Tuning a minibinder against a nucleotidyl transferase domain

The target is a polymerase nucleotidyl transferase domain-containing protein from the TACK group of archaea. Its site spans a helix with small nonpolar residues among basic ones, an acidic region of strand and loop, and an aromatic patch.

Target sequence: MKHGKRALEHLGNYREVSKRVKKMVRESWKDAEVYVFGSVVEGRVTAGSDIDILVVADGVTREDAIKMRARVAKDTDAPIELHVASRKEYENWYRRFAGRLEEVP

Starting binder, 66 residues: MKEKEIFELYFEERKKVRKVIREEFLEELEKAEKEGDPEFDMEIKEKIAEKYLDYDLEILKVLFKL

The two are predicted to dock like this:
């Protein structure tokens, strides 16, 4: 409904959106690294695009991941695709194949 | 299938699953938005997150034979 215009605004502001997500993530997982990748970083944004945000943190349980996804969704209507990965998954998978990973400051 | 191709298929399938889950919970999301009850809103978002992780596991089983 009104969210189509807001989705495009969020895609254009993906760096600010990702900084907000990193702040939330760091409150729970102090040492987490946060990256953005995918179409927004590569400049290929379309109407159906997401903001792909990768959180690298060890020791995150399934329940922790559920709660963080819900918290992010409650905080913003930005079209975020949240990926939570261990250090090993990051090194073996995302770092090798995700393309450009832009670290969130 | 090579790892890079599997990685790309994995993310493509995740995007499709996101649409399916949003459709599944559309009525509950509309209700949560209209009523403004923060506990109900959080409950629905947690259910969506849990469902998403369930589908993510199913994608992995298909692509990696886990």
């Amino acid at each position: 409904m009104k969210h189509g215009k807001r989705a495009l605004e969020h895609l254009g502001n993906y760096r600010e959106v990702s900084k907000r997500v990193k702040k939330m993530v760091r409150e729970s997982w102090k040492d987490a690294e946060v990256y953005v990748f995918g179409s927004v970083v590569e400049g290929r944004v379309t109407a159906g695009s997401d903001i792909d945000i990768l959180v690298v943190a060890d020791g995150v349980t399934r329940e922790d991941a559920i709660k963080m996804r819900a918290r992010v969704a409650k905080d913003t209507d930005a079209p975020i695709e949240l990926h939570v990965a261990s250090r090993k998954e990051y090194e073996n998978w995302y770092r090798r194949f995700a393309g450009r990973l832009e670290e969130v400051p | 299938m090579k790892e890079k191709e599997i990685f790309e298929l994995y993310f493509e399938e995740r995007k499709k699953v996101r649409k399916v889950i949003r459709e599944e919970f559309l009525e509950e999301l509309e209700k949560a938005e209209k009523e403004g009850d923060p506990e109900f809103d959080m409950e629905i978002k947690e259910k969506i997150a849990e469902k998403y992780l369930d589908y993510d596991l199913e994608i992995l089983k298909v692509l990696f034979k886990l």

The binder's first helix meets the aromatic and acidic regions, while its second lies along the target helix from Arg62 to Lys74. Nothing here is measured in a lab: all structures and outcomes are computed predictions. Each round makes one or more swaps in the parent, the best binder so far, and is judged against it.

1. Q: Would you expect Lys15 to Tyr to destabilise the complex? A: Yes, it is predicted to be less stable. Lys15, in the first helix, only grazes target Asp50. Tyrosine rests against that residue and hydrogen-bonds to the target's Gly48 backbone, but binder Arg18 loses its salt bridge to Asp50, and binder Tyr52 leaves target Arg69 and Glu81. These losses probably outweigh the gain.

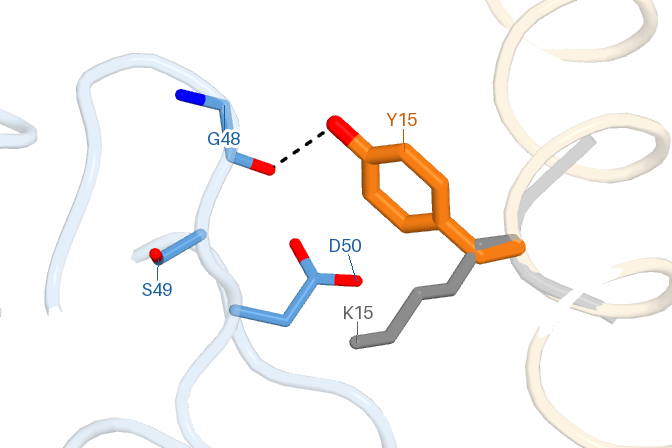
Lys15 to Tyr, with the old side chain gray, the new one orange, and target Gly48, Ser49 and Asp50 blue. Each close-up shows one of several predicted models, with close polar atoms joined by dashes; the discussion ignores those that don't recur across predictions.

2. Q: If the Glu3 to Gly variant were made, would it lose grip on the target? A: No, its predicted grip stays about the same. Glu3, early in the first helix, pairs with target Arg96 and lies against Phe97, whereas glycine merely brushes the aromatic patch. That salt bridge seems dispensable, but with no gain the parent stays.

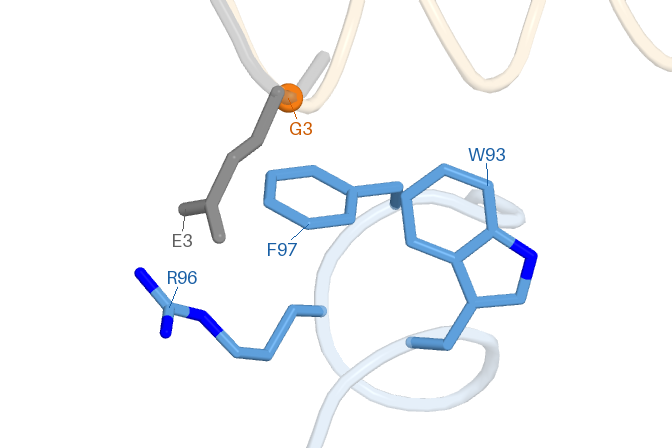
Glu3 to Gly, beside target Trp93, Arg96 and Phe97.

3. Q: Could you help me understand how Phe7 to Tyr affects recognition of the target? A: Predicted recognition suffers. Phe7 nestles among target Trp93, Tyr94, Phe97 and Ala98. The variant cannot be placed reliably, so its contacts are unknown, but this largely nonpolar pocket may have no room or partner for a hydroxyl.

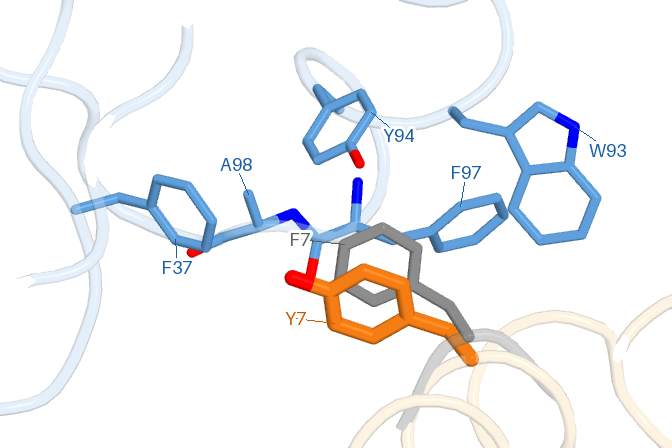
Phe7 to Tyr, with target Phe37, Trp93, Tyr94, Phe97 and Ala98.

4. Q: In your opinion, do Asp41 to Asn, Glu46 to Gly and Ala49 to Ile together push affinity up or down? A: Far down, by prediction. In the parent's second helix, Asp41 pairs with target Lys74, Glu46 touches target Ile66 and Ala70, and Ala49 fits against target Ile66 and Arg69. No dependable arrangement emerges for the variant. Lost charge, a floppier helix and crowding could each contribute.

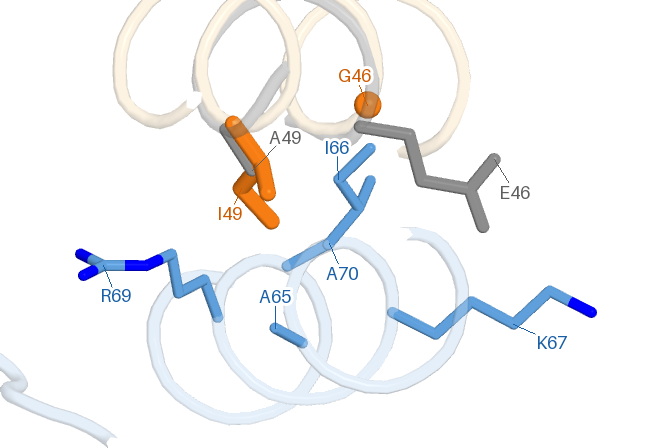
Ala49 to Ile and Glu46 to Gly, laid onto the parent's pose, with target Ile66, Arg69 and Ala70.

5. Q: Would you expect Lys45 to Arg, Glu46 to Tyr and Asp54 to Asn to destabilise the complex? A: Yes, modelled stability falls. Arg45 keeps target Ala70 and Ala73 but loses Lys74, while Tyr46 keeps target Ile66 and trades Ala70 for Lys67. Neutral Asn54 offers target Arg62 a hydrogen bond in place of a salt bridge. No single swap can be blamed.

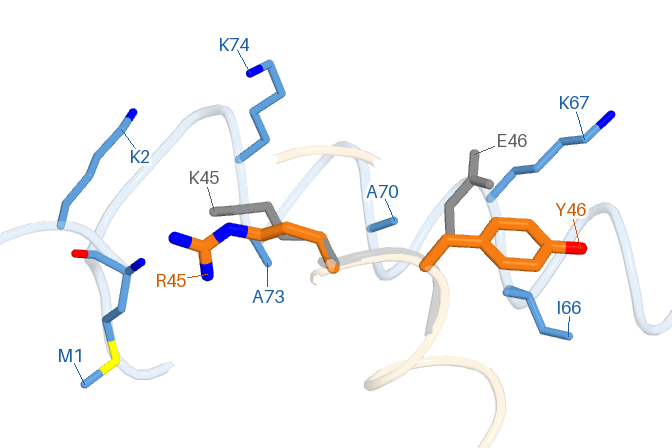
Lys45 to Arg and Glu46 to Tyr, with target Ile66, Lys67, Ala70, Ala73 and Lys74.

6. Q: Would an Asp54 to Glu variant lose grip on the target? A: Yes, its grip is expected to loosen. The charge is unchanged, yet the salt bridge to target Arg62 disappears, as does binder Tyr52's hydrogen bond to target Glu81. The extra methylene presumably puts the carboxylate out of position.

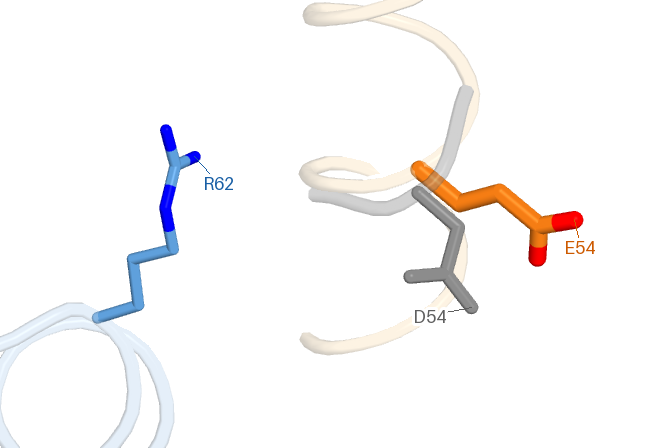
Asp54 to Glu, with target Arg62.

7. Q: I wonder, what does Phe64 to Leu do to recognition of the target? A: Computed recognition looks essentially the same, and the parent is retained. Neither side chain, at the end of the second helix, touches the target consistently here, which may explain the tolerance. Target Glu81 loses its hydrogen bond to binder Tyr52 but gains contact with binder Arg18.

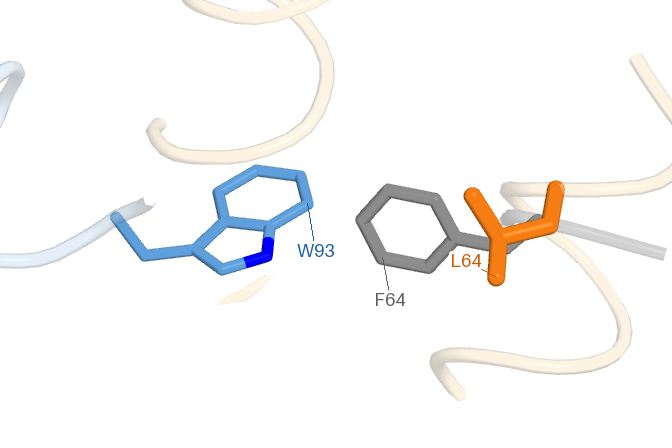
Phe64 to Leu, with target Trp93.

8. Q: Would you say Phe7 to Val pushes affinity up or down? A: Down, according to the prediction, and the variant's placement is uncertain. Short, branched valine probably cannot fill the space among target Trp93, Tyr94 and Phe97. Taken with tyrosine, this suggests that both the size and the nonpolar ring of phenylalanine matter.

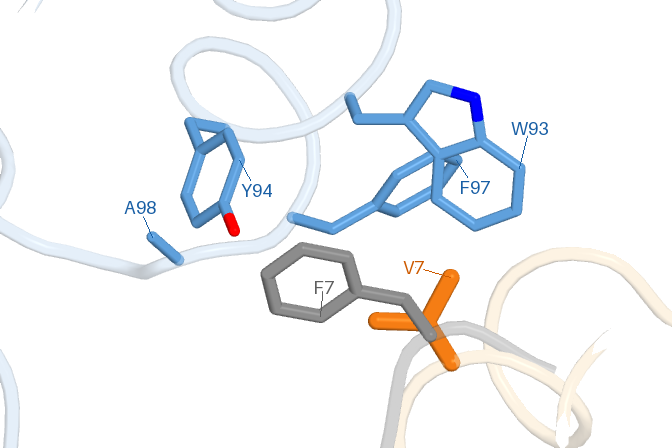
Phe7 to Val, with target Trp93, Tyr94, Phe97 and Ala98.

9. Q: Would you expect Arg18 to Val to destabilise the complex? A: No, predicted stability stays about the same, and the swap is not kept. The first helix gives up a salt bridge to target Asp50, and valine only skims target Glu81. Exposed ion pairs often add little because water competes for both charges, as may happen here.

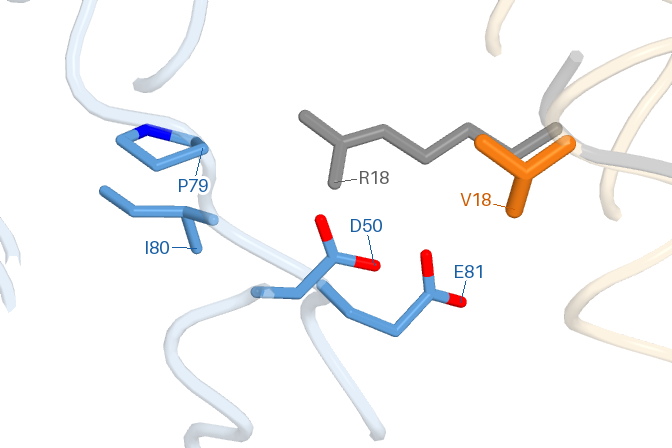
Arg18 to Val, with target Asp50, Pro79, Ile80 and Glu81.

10. Q: If Glu46 became Asp, would the binder lose grip? A: Yes, its predicted grip loosens greatly, leaving no trustworthy bound structure. Glu46 lies against target Ile66 and Ala70. Aspartate has less hydrocarbon to offer that surface and is a poorer helix former, so keeping the charge is apparently not enough.

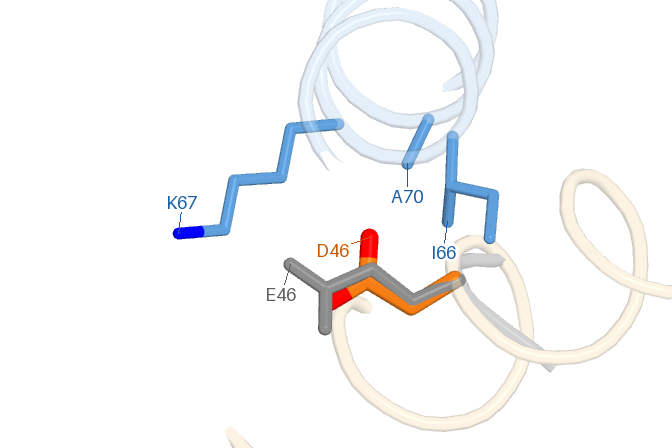
Glu46 to Asp, laid onto the parent's pose, with target Ile66, Lys67 and Ala70.

11. Q: Can you explain the effect of Arg14 to Met on recognition? A: Predicted recognition improves, and this variant becomes the parent. Arg14, in the first helix, pairs with target Glu81 and hydrogen-bonds to His83 and the Leu82 backbone, but sits near the target's positive Arg69. Methionine makes no lasting contact. Relief from repulsion, or from the cost of burying a charge, may outweigh the lost bonds.

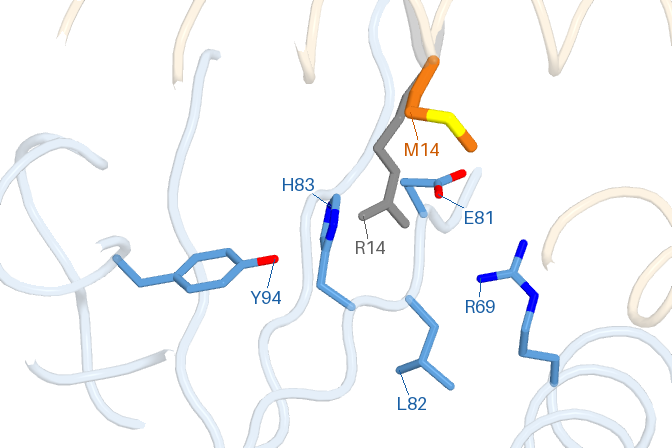
Arg14 to Met, with target Arg69, Glu81, Leu82 and His83.

12. Q: I'd welcome your opinion: does Glu12 to Lys push affinity up or down? A: Up, by prediction, so Lys12 joins Met14 in the parent. Neither residue at this first-helix position holds a target contact, so the effect looks indirect, perhaps through added positive charge on the helix that meets the acidic region. Binder Met14 now settles against target Glu81 and His83, and binder Lys15 replaces Arg18 as the partner of target Asp50.

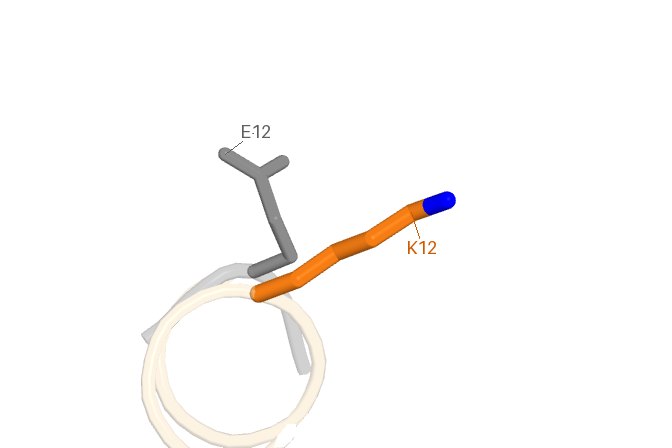
Glu12 to Lys, with no target residue near enough to draw.

13. Q: Would you expect Glu3 to Asp, Phe11 to Leu and Glu50 to Ile to destabilise the complex? A: No, it is predicted to be stabilised, and all three are carried forward. Asp3 stays against target Trp93 and Phe97 without the salt bridge to Arg96. Leu11 only grazes target Phe37, His83 and Tyr94, where phenylalanine sits snugly. Ile50 loses a salt bridge to target Arg62 but remains on Ile66. That nonpolar match may help, though the contacts do not clearly explain the gain and no swap is isolated.

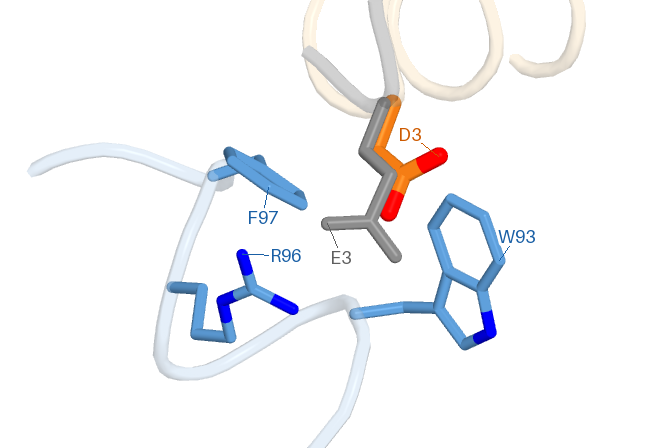
Glu3 to Asp, with target Trp93, Arg96 and Phe97.

14. Q: Would a Lys2 to Ser variant lose grip on the target? A: No, its modelled grip is about the same, so the parent stands. Neither residue engages the target steadily from the binder's opening loop, so there is probably little to gain or lose.

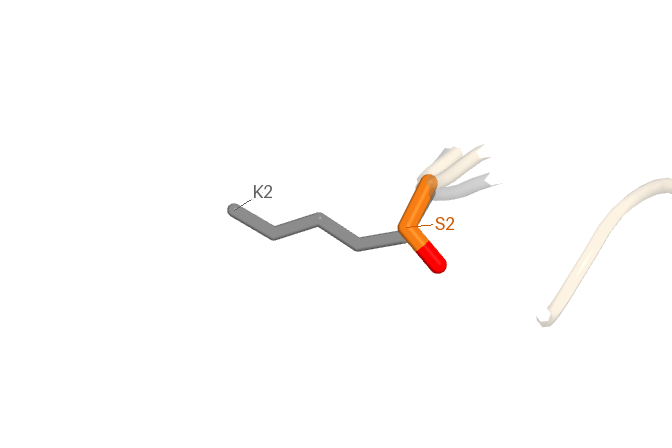
Lys2 to Ser, with no target residue within drawing range.

15. Q: Could you help me see how Lys15 to Asn affects recognition? A: Predicted recognition suffers badly. In this parent, Lys15 forms salt bridges with target Asp50 and Asp52 and leans on Glu81. Short, neutral asparagine keeps none of these contacts. The binder shifts, and its Met14 and Arg18 also let go of target Glu81, suggesting that lysine's reach and charge anchor this region.

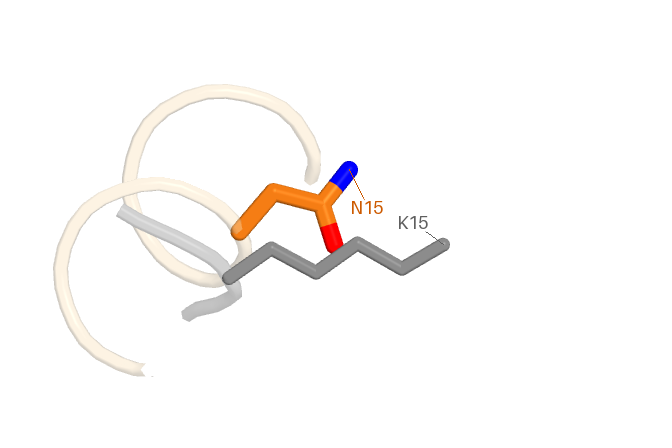
Lys15 to Asn, with the parent laid onto the new pose and no target residue close enough to draw.

16. Q: In your view, do Arg18 to Lys, Asp54 to Thr and Phe64 to Glu push affinity up or down? A: Computed affinity goes sharply down. Arg18 now pairs with target Glu81 and bonds to the Leu82 backbone. Lys18 keeps target Glu81, switches to the Ile80 backbone and takes up Asp50, while binder Lys15 loses its salt bridges. Thr54 gives up the ion pair with target Arg62, and Glu64 loses the contact Phe64 now has with target Trp93. Any of these could contribute.

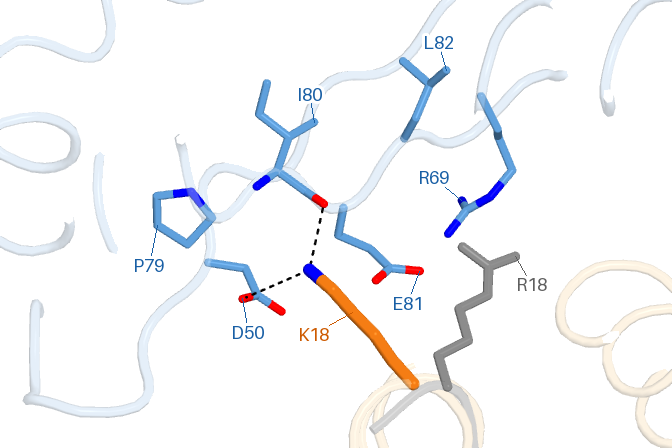
Arg18 to Lys, with target Asp50, Arg69, Ile80, Glu81 and Leu82.

17. Q: Would you expect Glu46 to Leu to destabilise the complex? A: Yes, a large loss of stability is predicted. Leucine might seem suited to target Ile66 and Ala70, yet holds neither, and binder Met42 and Lys45 also come away from Ala70. Considering aspartate too, the position may need glutamate's length together with its charged tip beside this basic target helix.

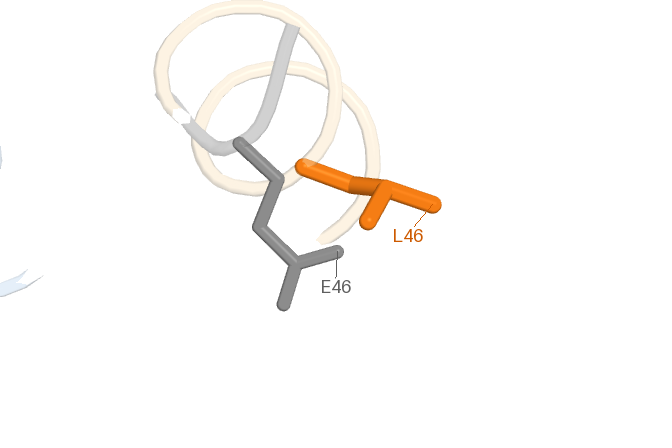
Glu46 to Leu, with the parent laid onto the new pose and no target residue near enough to show.

18. Q: If the Tyr10 to Arg variant were made, would it lose grip? A: Yes, its expected grip loosens greatly, and it cannot be positioned with confidence. Tyr10, in the first helix, only brushes target Tyr94, so contacts do not explain so large a loss. Its ring may support the binder's own fold.

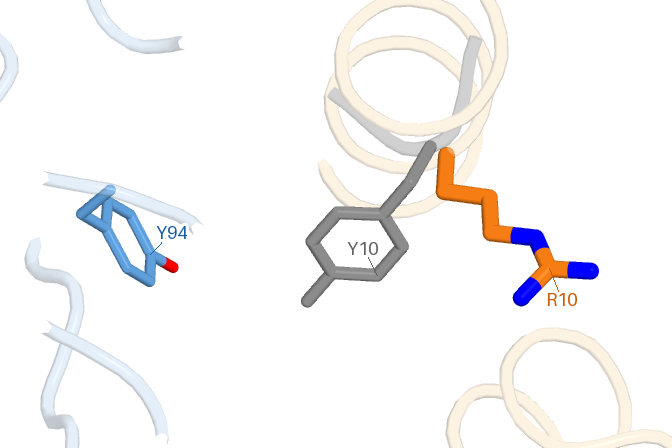
Tyr10 to Arg, with target Tyr94.

The best design comes from round 13 and is predicted to bind far better than the start, with a confidently modelled interface. It carries Glu3 to Asp, Phe11 to Leu, Glu12 to Lys, Arg14 to Met and Glu50 to Ile.

Final binder: MKDKEIFELYLKEMKKVRKVIREEFLEELEKAEKEGDPEFDMEIKEKIAIKYLDYDLEILKVLFKL

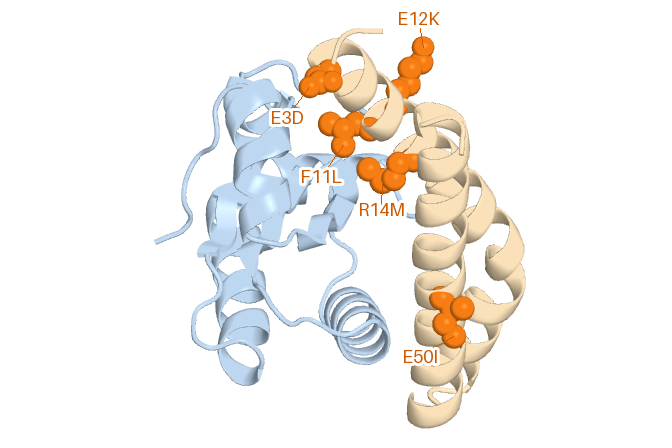
The final complex, with the target pale blue, the binder pale orange and side chains that differ from the start as orange spheres.

On the binder's first helix, the predictions favour phenylalanine at 7 for the aromatic pocket and a long, positive lysine at 15 for target Asp50 and Asp52. They prefer neutral methionine to arginine at 14, lysine to glutamate at 12, and tyrosine to arginine at 10. On the second helix, they favour glutamate at 46 against target Ile66 and Ala70, and short, acidic aspartate at 54 for target Arg62. Binder Met42, Ala49, Ile50 and Leu53 supply nonpolar contact along that target helix, though none is tested alone.

The predictions argue against shrinking or hydroxylating binder Phe7, neutralising Lys15, or treating aspartate and glutamate as interchangeable at 46 and 54. Binder positions 2 and 3 look tolerant. Positions 18 and 64 accept single swaps early but later make new contacts, so their tolerance should be checked afresh in each parent.